The target is thioredoxin: MANANVVELNDTNFETVVSSASEPVLVDFWAPWCAPCRMLGPVVDEIATESVGKFKIAKVNVDDSPIVAEKFGIRHIPALLYFKGGEKKDQSLGMTGKAEIVRRLEALA

The starting binder is a nanobody, numbered sequentially along its chain: QVQLQESGGGVVGPGGSLRLACAFSGRIPSTATIAWFRQTPGEERDFVAAISLSDGSTSYGDFVEGRFTITRDNAKNTVNLQMNFLKPEDTADYYCAARWLVSDSVVEFYWGQGTQVTVSS

This is the structural model for those sequences.
């Protein structure tokens, strides 16, 4: 189910959206066929709902956006990339707890 | 490392057939899924078909409507997509993909370079 608080990124809009954000941006790289990604998705959605106005929460479906995935060398998913000022500042791979994700985002505020 | 190479694309008239092949090299585990996707310019990639290397189970995108068959040639590390009754809307770049779990929480994946299929009206 789409989350109105989550920005859908793709090869067309990724650079513009991430570069223009002044707040920390979390990007969830996922795919529909990836079972652990489907388990992480609700956690990311929960953070998005709680972070309105504080962090930008986004998702990239790697099936749809091979150029972005290649740019960041994404071969393993789910991958969470953390951006500030248009630059990648941190990442985590695999299932990551909500509190840890929020802690990393708050560290970039 | 892992490489995927598609072949078999070309130009065919409506109602025609083509057989695509995806040759894979490098270390791909027996738990992998090999899949075909297609893409027209300016659009997202659409799922076409997948085959599990572990049990041979297959799945197909709705638009396939029984016209395509995915099979594996175990002897040659190749997955084939037999495409029959081709329509102009099947015109696209066709991409092979490989994906598998590396742990309970992480999936690894690779894409091929693509092969063009054109169905001229």
């Amino acid at each position: 189910m789409a989350n109105a608080n989550v920005v859908e990124l793709n090869d067309t809009n990724f650079e513009t959206v991430v570069s223009s954000a002044s707040e920390p941006v979390l990007v969830d790289f996922w795919a529909p066929w990836c079972a652990p990604c489907r388990m992480l998705g609700p956690v990311v959605d929960e953070i998005a709902t709680e972070s309105v106005g504080k962090f930008k929460i986004a998702k990239v479906n790697v099936d749809d956006s091979p150029i972005v995935a290649e740019k960041f060398g994404i071969r393993h998913i789910p991958a969470l990339l953390y951006f500030k000022g248009g630059e990648k500042k941190d990442q985590s791979l695999g299932m990551t707890g909500k509190a840890e994700i929020v802690r990393r985002l708050e560290a970039l505020a | 490392q892992v490489q995927l190479q598609e072949s078999g694309g070309g130009v065919v008239g409506p109602g025609g057939s083509l057989r695509l092949a995806c040759a894979f090299s490098g270390r791909i585990p027996s738990t992998a899924t090999i899949a075909w996707f297609r893409q027209t310019p300016g659009e997202e990639r659409d799922f076409v078909a997948a085959i599990s290397l572990s049990d041979g189970s297959t799945s197909y995108g709705d638009f396939v409507e029984g016209r395509f068959t995915i099979t594996r040639d175990n002897a040659k590390n190749t997955v084939n997509l037999q495409m029959n009754f081709l329509k102009p809307e099947d015109t696209a770049d066709y991409y092979c993909a490989a994906r598998w779990l590396v742990s309970d929480s992480v999936v690894e994946f690779y894409w091929g370079q693509g092969t063009q299929v054109t169905v001229s009206s």

All structures and effects on binding here are a computer model's estimates, not measurements.

What do R99D, S105N and F109Q do to the starting nanobody, our first template? In its CDR3 loop, R99 touches target W33, S105 touches target G94 and M95, and F109 sits against target W33, V62, I74, R75 and I77, with a backbone hydrogen bond to R75.

Result: Predicted affinity decreases sharply, and no reliable pose emerges. Replacing a well-packed ring with polar glutamine is a likely cause, though no mutation is isolated.

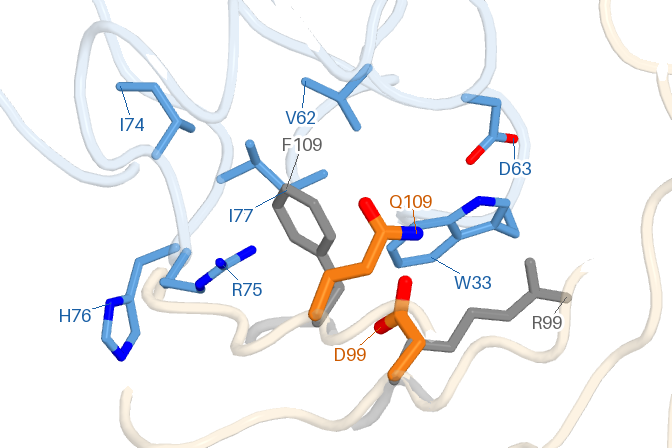
F109Q and R99D near target W33, I74 and R75, with old side chains gray, new ones orange and target residues blue. In every panel, a dashed line is a polar contact in that particular model; the text follows the consensus of the predictions, so the two can differ.

What about V106I with V107I? Binder V106 contacts target H76 and L93, while V107 lies against target W33, C34 and P36 and pairs its backbone with I77.

Result: The pair is expected to hurt, and the binder's placement becomes uncertain. Each isoleucine adds only one carbon, so one site may be a tight fit.

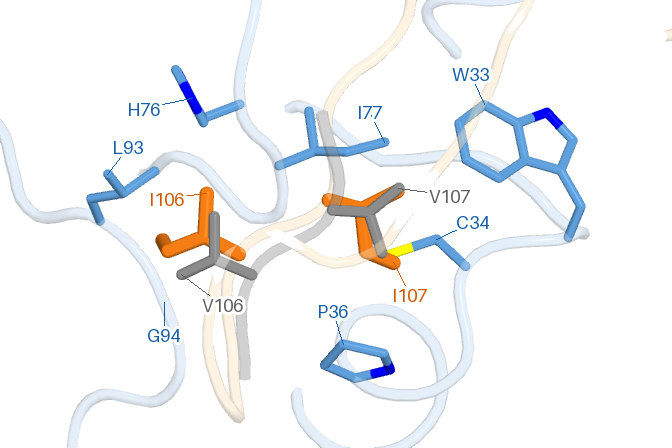
V107I and V106I among target W33, P36, H76 and L93.

How does V106I fare with R99H, which replaces the arginine against target W33?

Result: This mutant is predicted to be beneficial and becomes the template. H99 keeps the W33 contact, and I106 reaches target G94 as well as H76 and L93. Either may supply the gain. Since isoleucine fits at 106, V107I probably caused the previous loss.

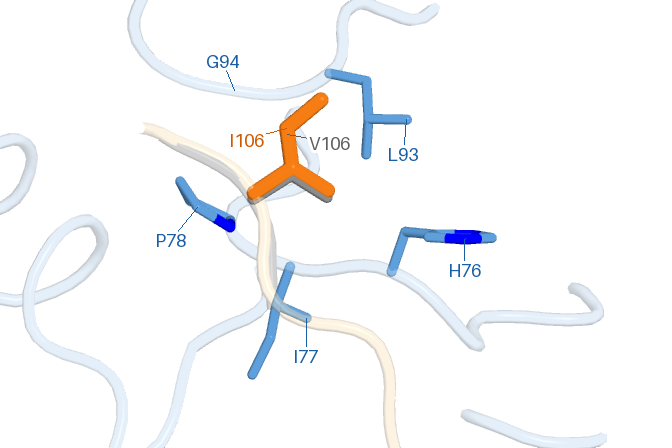
V106I beside target H76, L93 and G94.

What follows from H99L and F109W, which replace two rings that touch target W33?

Result: The combination is predicted to be strongly deleterious, with no dependable pose. Tryptophan may be too large for the space around 109, though leucine could also contribute.

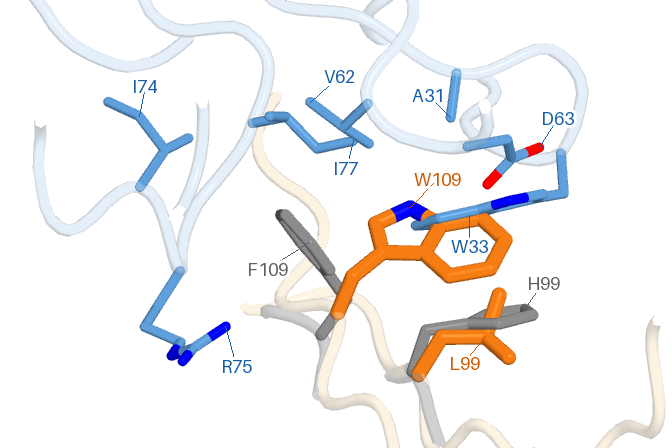
F109W and H99L near target W33, V62 and I74.

What do E108D and Y110F change? Binder E108 hydrogen-bonds to target H76, and Y110 rests on target R75.

Result: Predicted affinity decreases. Both contacts survive, and binder R45 now touches target P66, so the contacts do not explain the loss.

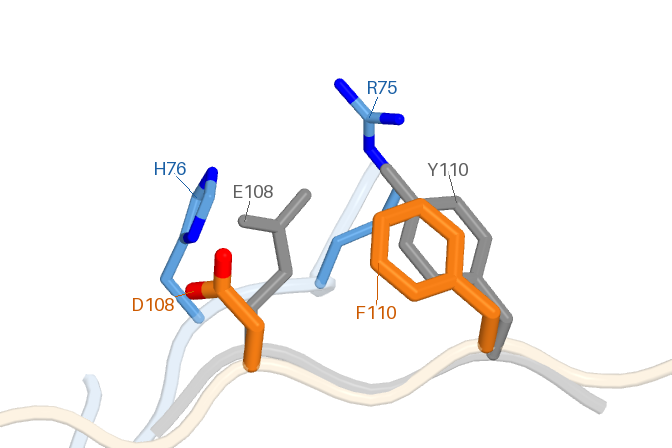
E108D and Y110F beside target R75 and H76.

How do L101P, S105N and F109I act together? In the template, L101 touches target P36, S105 touches target M95, and F109 spans the patch from target W33 to I77.

Result: They are expected to hurt. P101 loses P36, I109 loses V62, I74 and I77, and binder E108 loses its hydrogen bond to H76. N105 gains a backbone bond with M95, and binder F37 and R45 reach target D63 and P66, but these apparently cannot offset the lost packing.

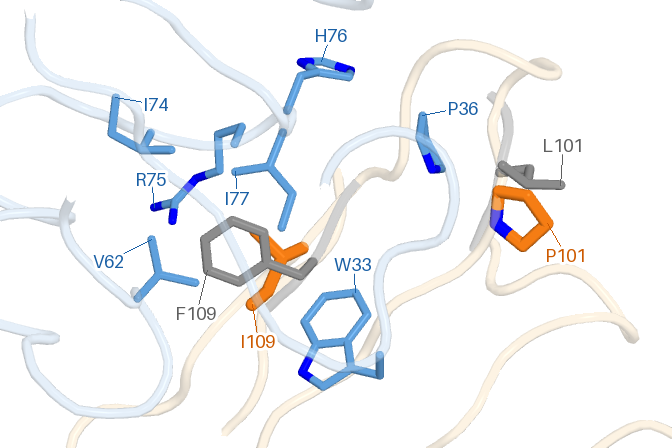
F109I and L101P with target W33, P36, V62 and I74.

What about H99Y and L101G, at the residues touching target W33 and P36, respectively?

Result: The mutant is predicted to be neutral, so the template stays. Y99 retains W33, G101 loses P36, and binder R45 gains a hydrogen bond with target D64 involving the backbone. The leucine may be dispensable, or gains may mask its loss.

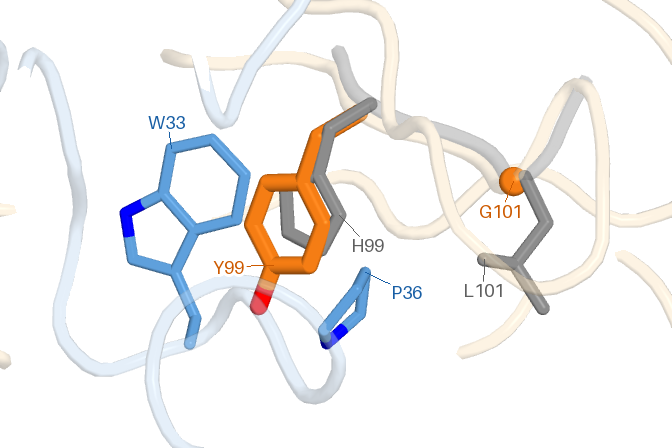
H99Y and L101G near target W33 and P36.

What happens with I106H and Y110Q? Binder I106 lies against target H76, L93 and G94, and Y110 against R75.

Result: Predicted affinity falls steeply, and the pose is unresolved. Both mutations bring more polar side chains, which may pack less well here.

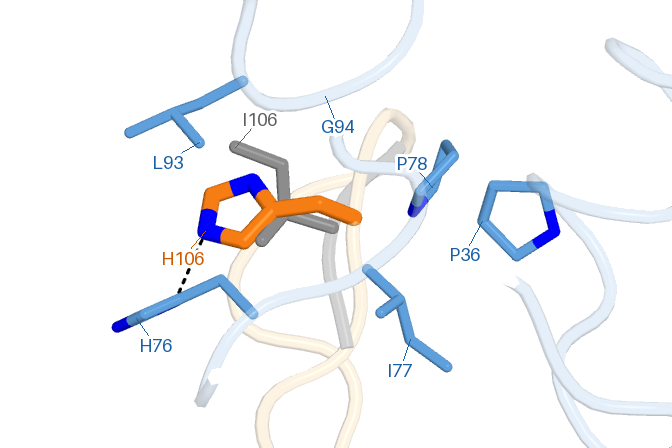
I106H beside target H76, L93 and G94.

How does the template respond to H99I and V107L? H99 touches target W33, and V107 nestles against target W33, C34 and P36.

Result: A large loss is predicted, without a trustworthy pose. Again a larger residue at 107 accompanies a decline, suggesting little spare room, although H99I may share the blame.

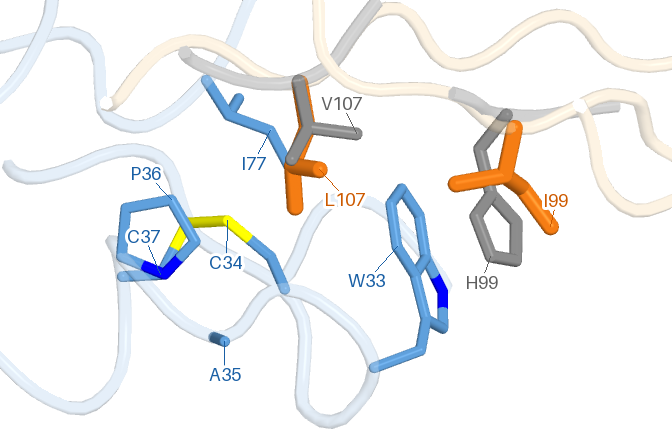
V107L and H99I near target W33, C34 and P36.

What do L101F and Y110K do at the contacts with target P36 and R75, respectively?

Result: They are expected to hurt badly, and the model cannot settle on a pose. Lysine puts a positive charge beside R75, which may repel it; the bulkier F101 could also interfere.

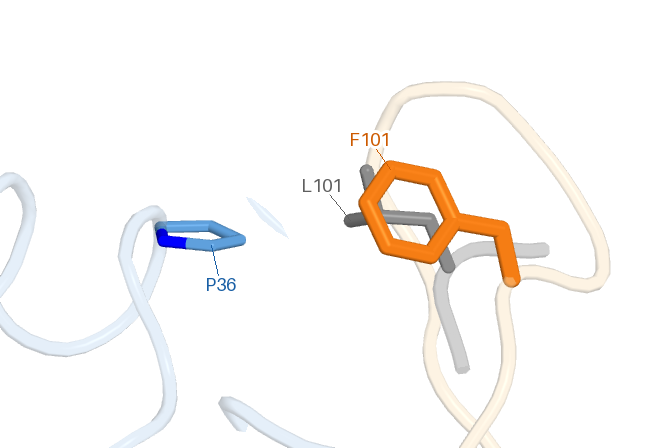
L101F beside target P36.

What comes of H99W with D104P? Binder H99 rests on target W33, while D104 only grazes target P36.

Result: Predicted affinity increases, making this the new template. W99 still meets W33, and P104 still just brushes P36. A broader ring may pack better, or proline may stiffen the loop; the contacts cannot distinguish these.

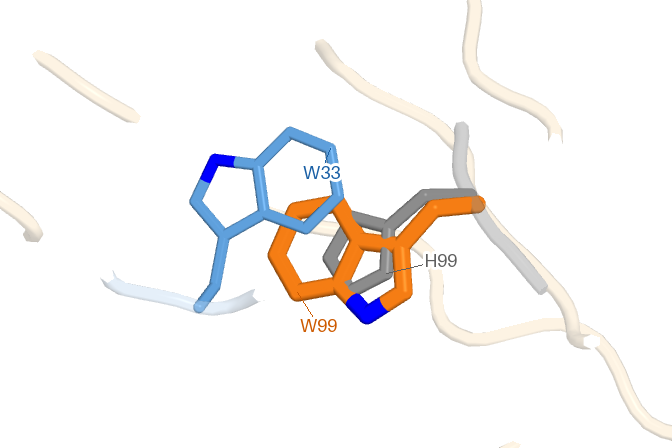
H99W beside target W33.

What about S105N with V107F? S105 now hydrogen-bonds to the backbone of target M95, and V107 sits by target C34 and P36.

Result: This pair is predicted to be highly deleterious, leaving no credible pose. N105 has appeared in a bound pose before, so crowding by F107 is the likelier cause.

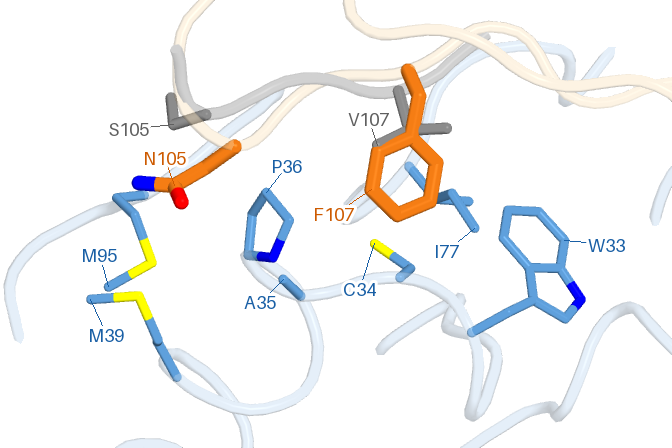
V107F and S105N near target C34, P36 and M95.

What do P29S in CDR1 and S103T in CDR3 change, where neither original residue consistently touches the target?

Result: The predicted effect is neutral, and neither mutation is kept. The new residues also make no lasting contact, which may explain this, although binder S105 loses its hydrogen bond to target M95.

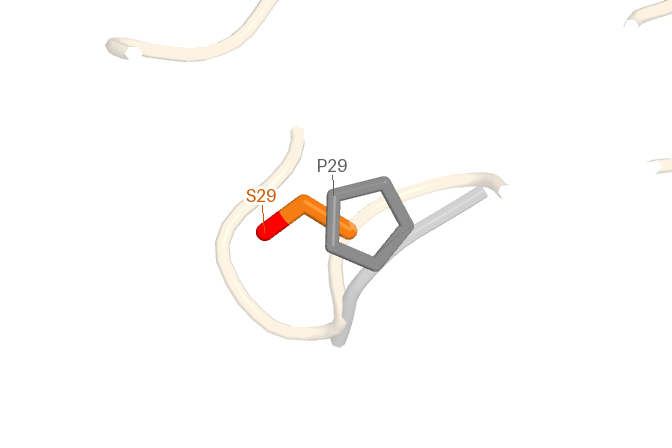
P29S, with no target residue near enough to draw.

How do W99F, S105D and F109E fare? Binder W99 touches target W33, S105 bonds to target M95, and F109 covers the patch around target I74.

Result: Predicted affinity decreases greatly, with no convincing pose. Placing a charged glutamate on that largely nonpolar patch is probably costly.

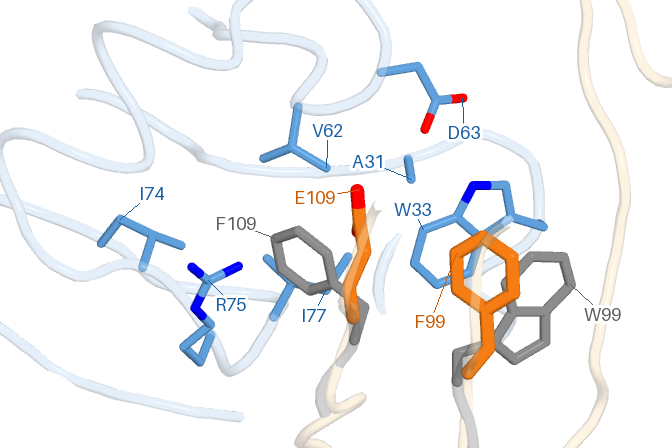
F109E and W99F near target W33, V62 and I74.

What of I106Y, F109I and Y110K? The original residues pack against target H76 and L93, the I74 patch, and R75, respectively.

Result: The trio is expected to hurt severely, and no firm pose is found. F109I and Y110K have each appeared in poorer mutants, and tyrosine may crowd 106, so the cause could be shared.

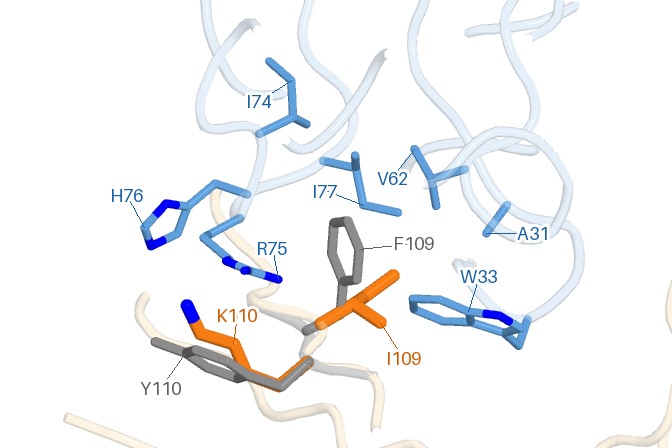
F109I and Y110K near target W33, I74 and R75.

What happens when I28V and P29S join S105D? The two CDR1 residues have no stable target contact, while S105 touches target M95 and bonds to its backbone.

Result: The mutant is expected to help, and all three mutations enter the template. D105 keeps the hydrogen bond and adds contact with target G94. V28 and S29 still make no lasting contact, so the aspartate, a good acceptor for a backbone NH, is the likeliest contributor.

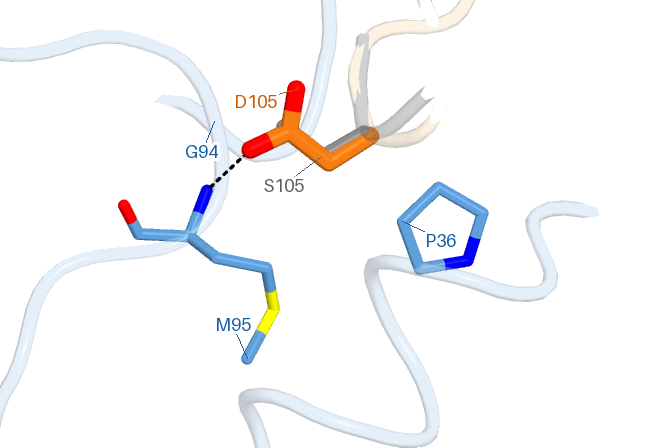
S105D beside target G94 and M95.

What do W99Q and D105N do? Binder W99 lies on target W33, and D105 contacts target G94 and bonds to M95.

Result: They are predicted to be strongly deleterious. Q99 still touches W33, but N105 loses G94 and the hydrogen bond, keeping only its packing against M95. Binder F37 and V102 gain contacts with target W33 and H76. Losing the ring, the bond or both could explain the drop.

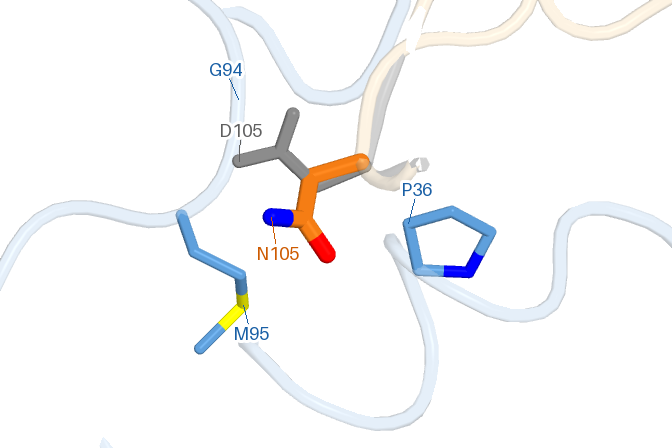
D105N beside target G94 and M95.

What about I106V with F109Y? Binder I106 touches target H76, L93 and G94, and F109 occupies the patch around target I74.

Result: Predicted affinity is essentially unchanged, so the template stands. V106 loses G94, while Y109 keeps the ring's contacts and adds a hydrogen bond to the I74 backbone. The effects may cancel, or both may be small.

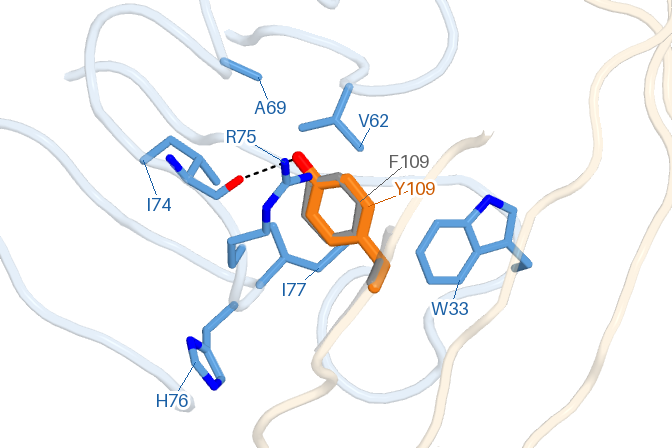
F109Y among target W33, V62, I74 and R75.

The best design carries I28V, P29S, R99W, D104P, S105D and V106I, and is predicted to bind far better than the start, with a confidently modelled interface: QVQLQESGGGVVGPGGSLRLACAFSGRVSSTATIAWFRQTPGEERDFVAAISLSDGSTSYGDFVEGRFTITRDNAKNTVNLQMNFLKPEDTADYYCAAWWLVSPDIVEFYWGQGTQVTVSS

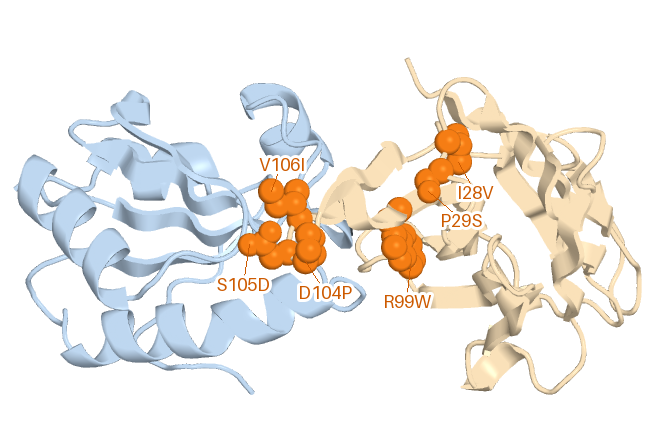
The final complex, with thioredoxin pale blue, the nanobody pale orange and changed side chains as orange spheres.

What does thioredoxin want from a binder? The predictions favor a CDR3 that pairs its backbone with target R75 and I77 through binder positions 109 and 107. They favor valine at 107, and phenylalanine or perhaps tyrosine at 109, covering target W33, V62 and I74. Around this core they favor tryptophan at 99 against target W33, aspartate at 105 by the M95 backbone, isoleucine or valine at 106 against H76 and L93, glutamate at 108 bonding to H76, and tyrosine at 110 on R75.

They disfavor enlarging 107, putting glutamine, glutamate, isoleucine or tryptophan at 109, and placing lysine at 110 beside target R75. Every mutant combines several mutations, so these preferences remain inferences.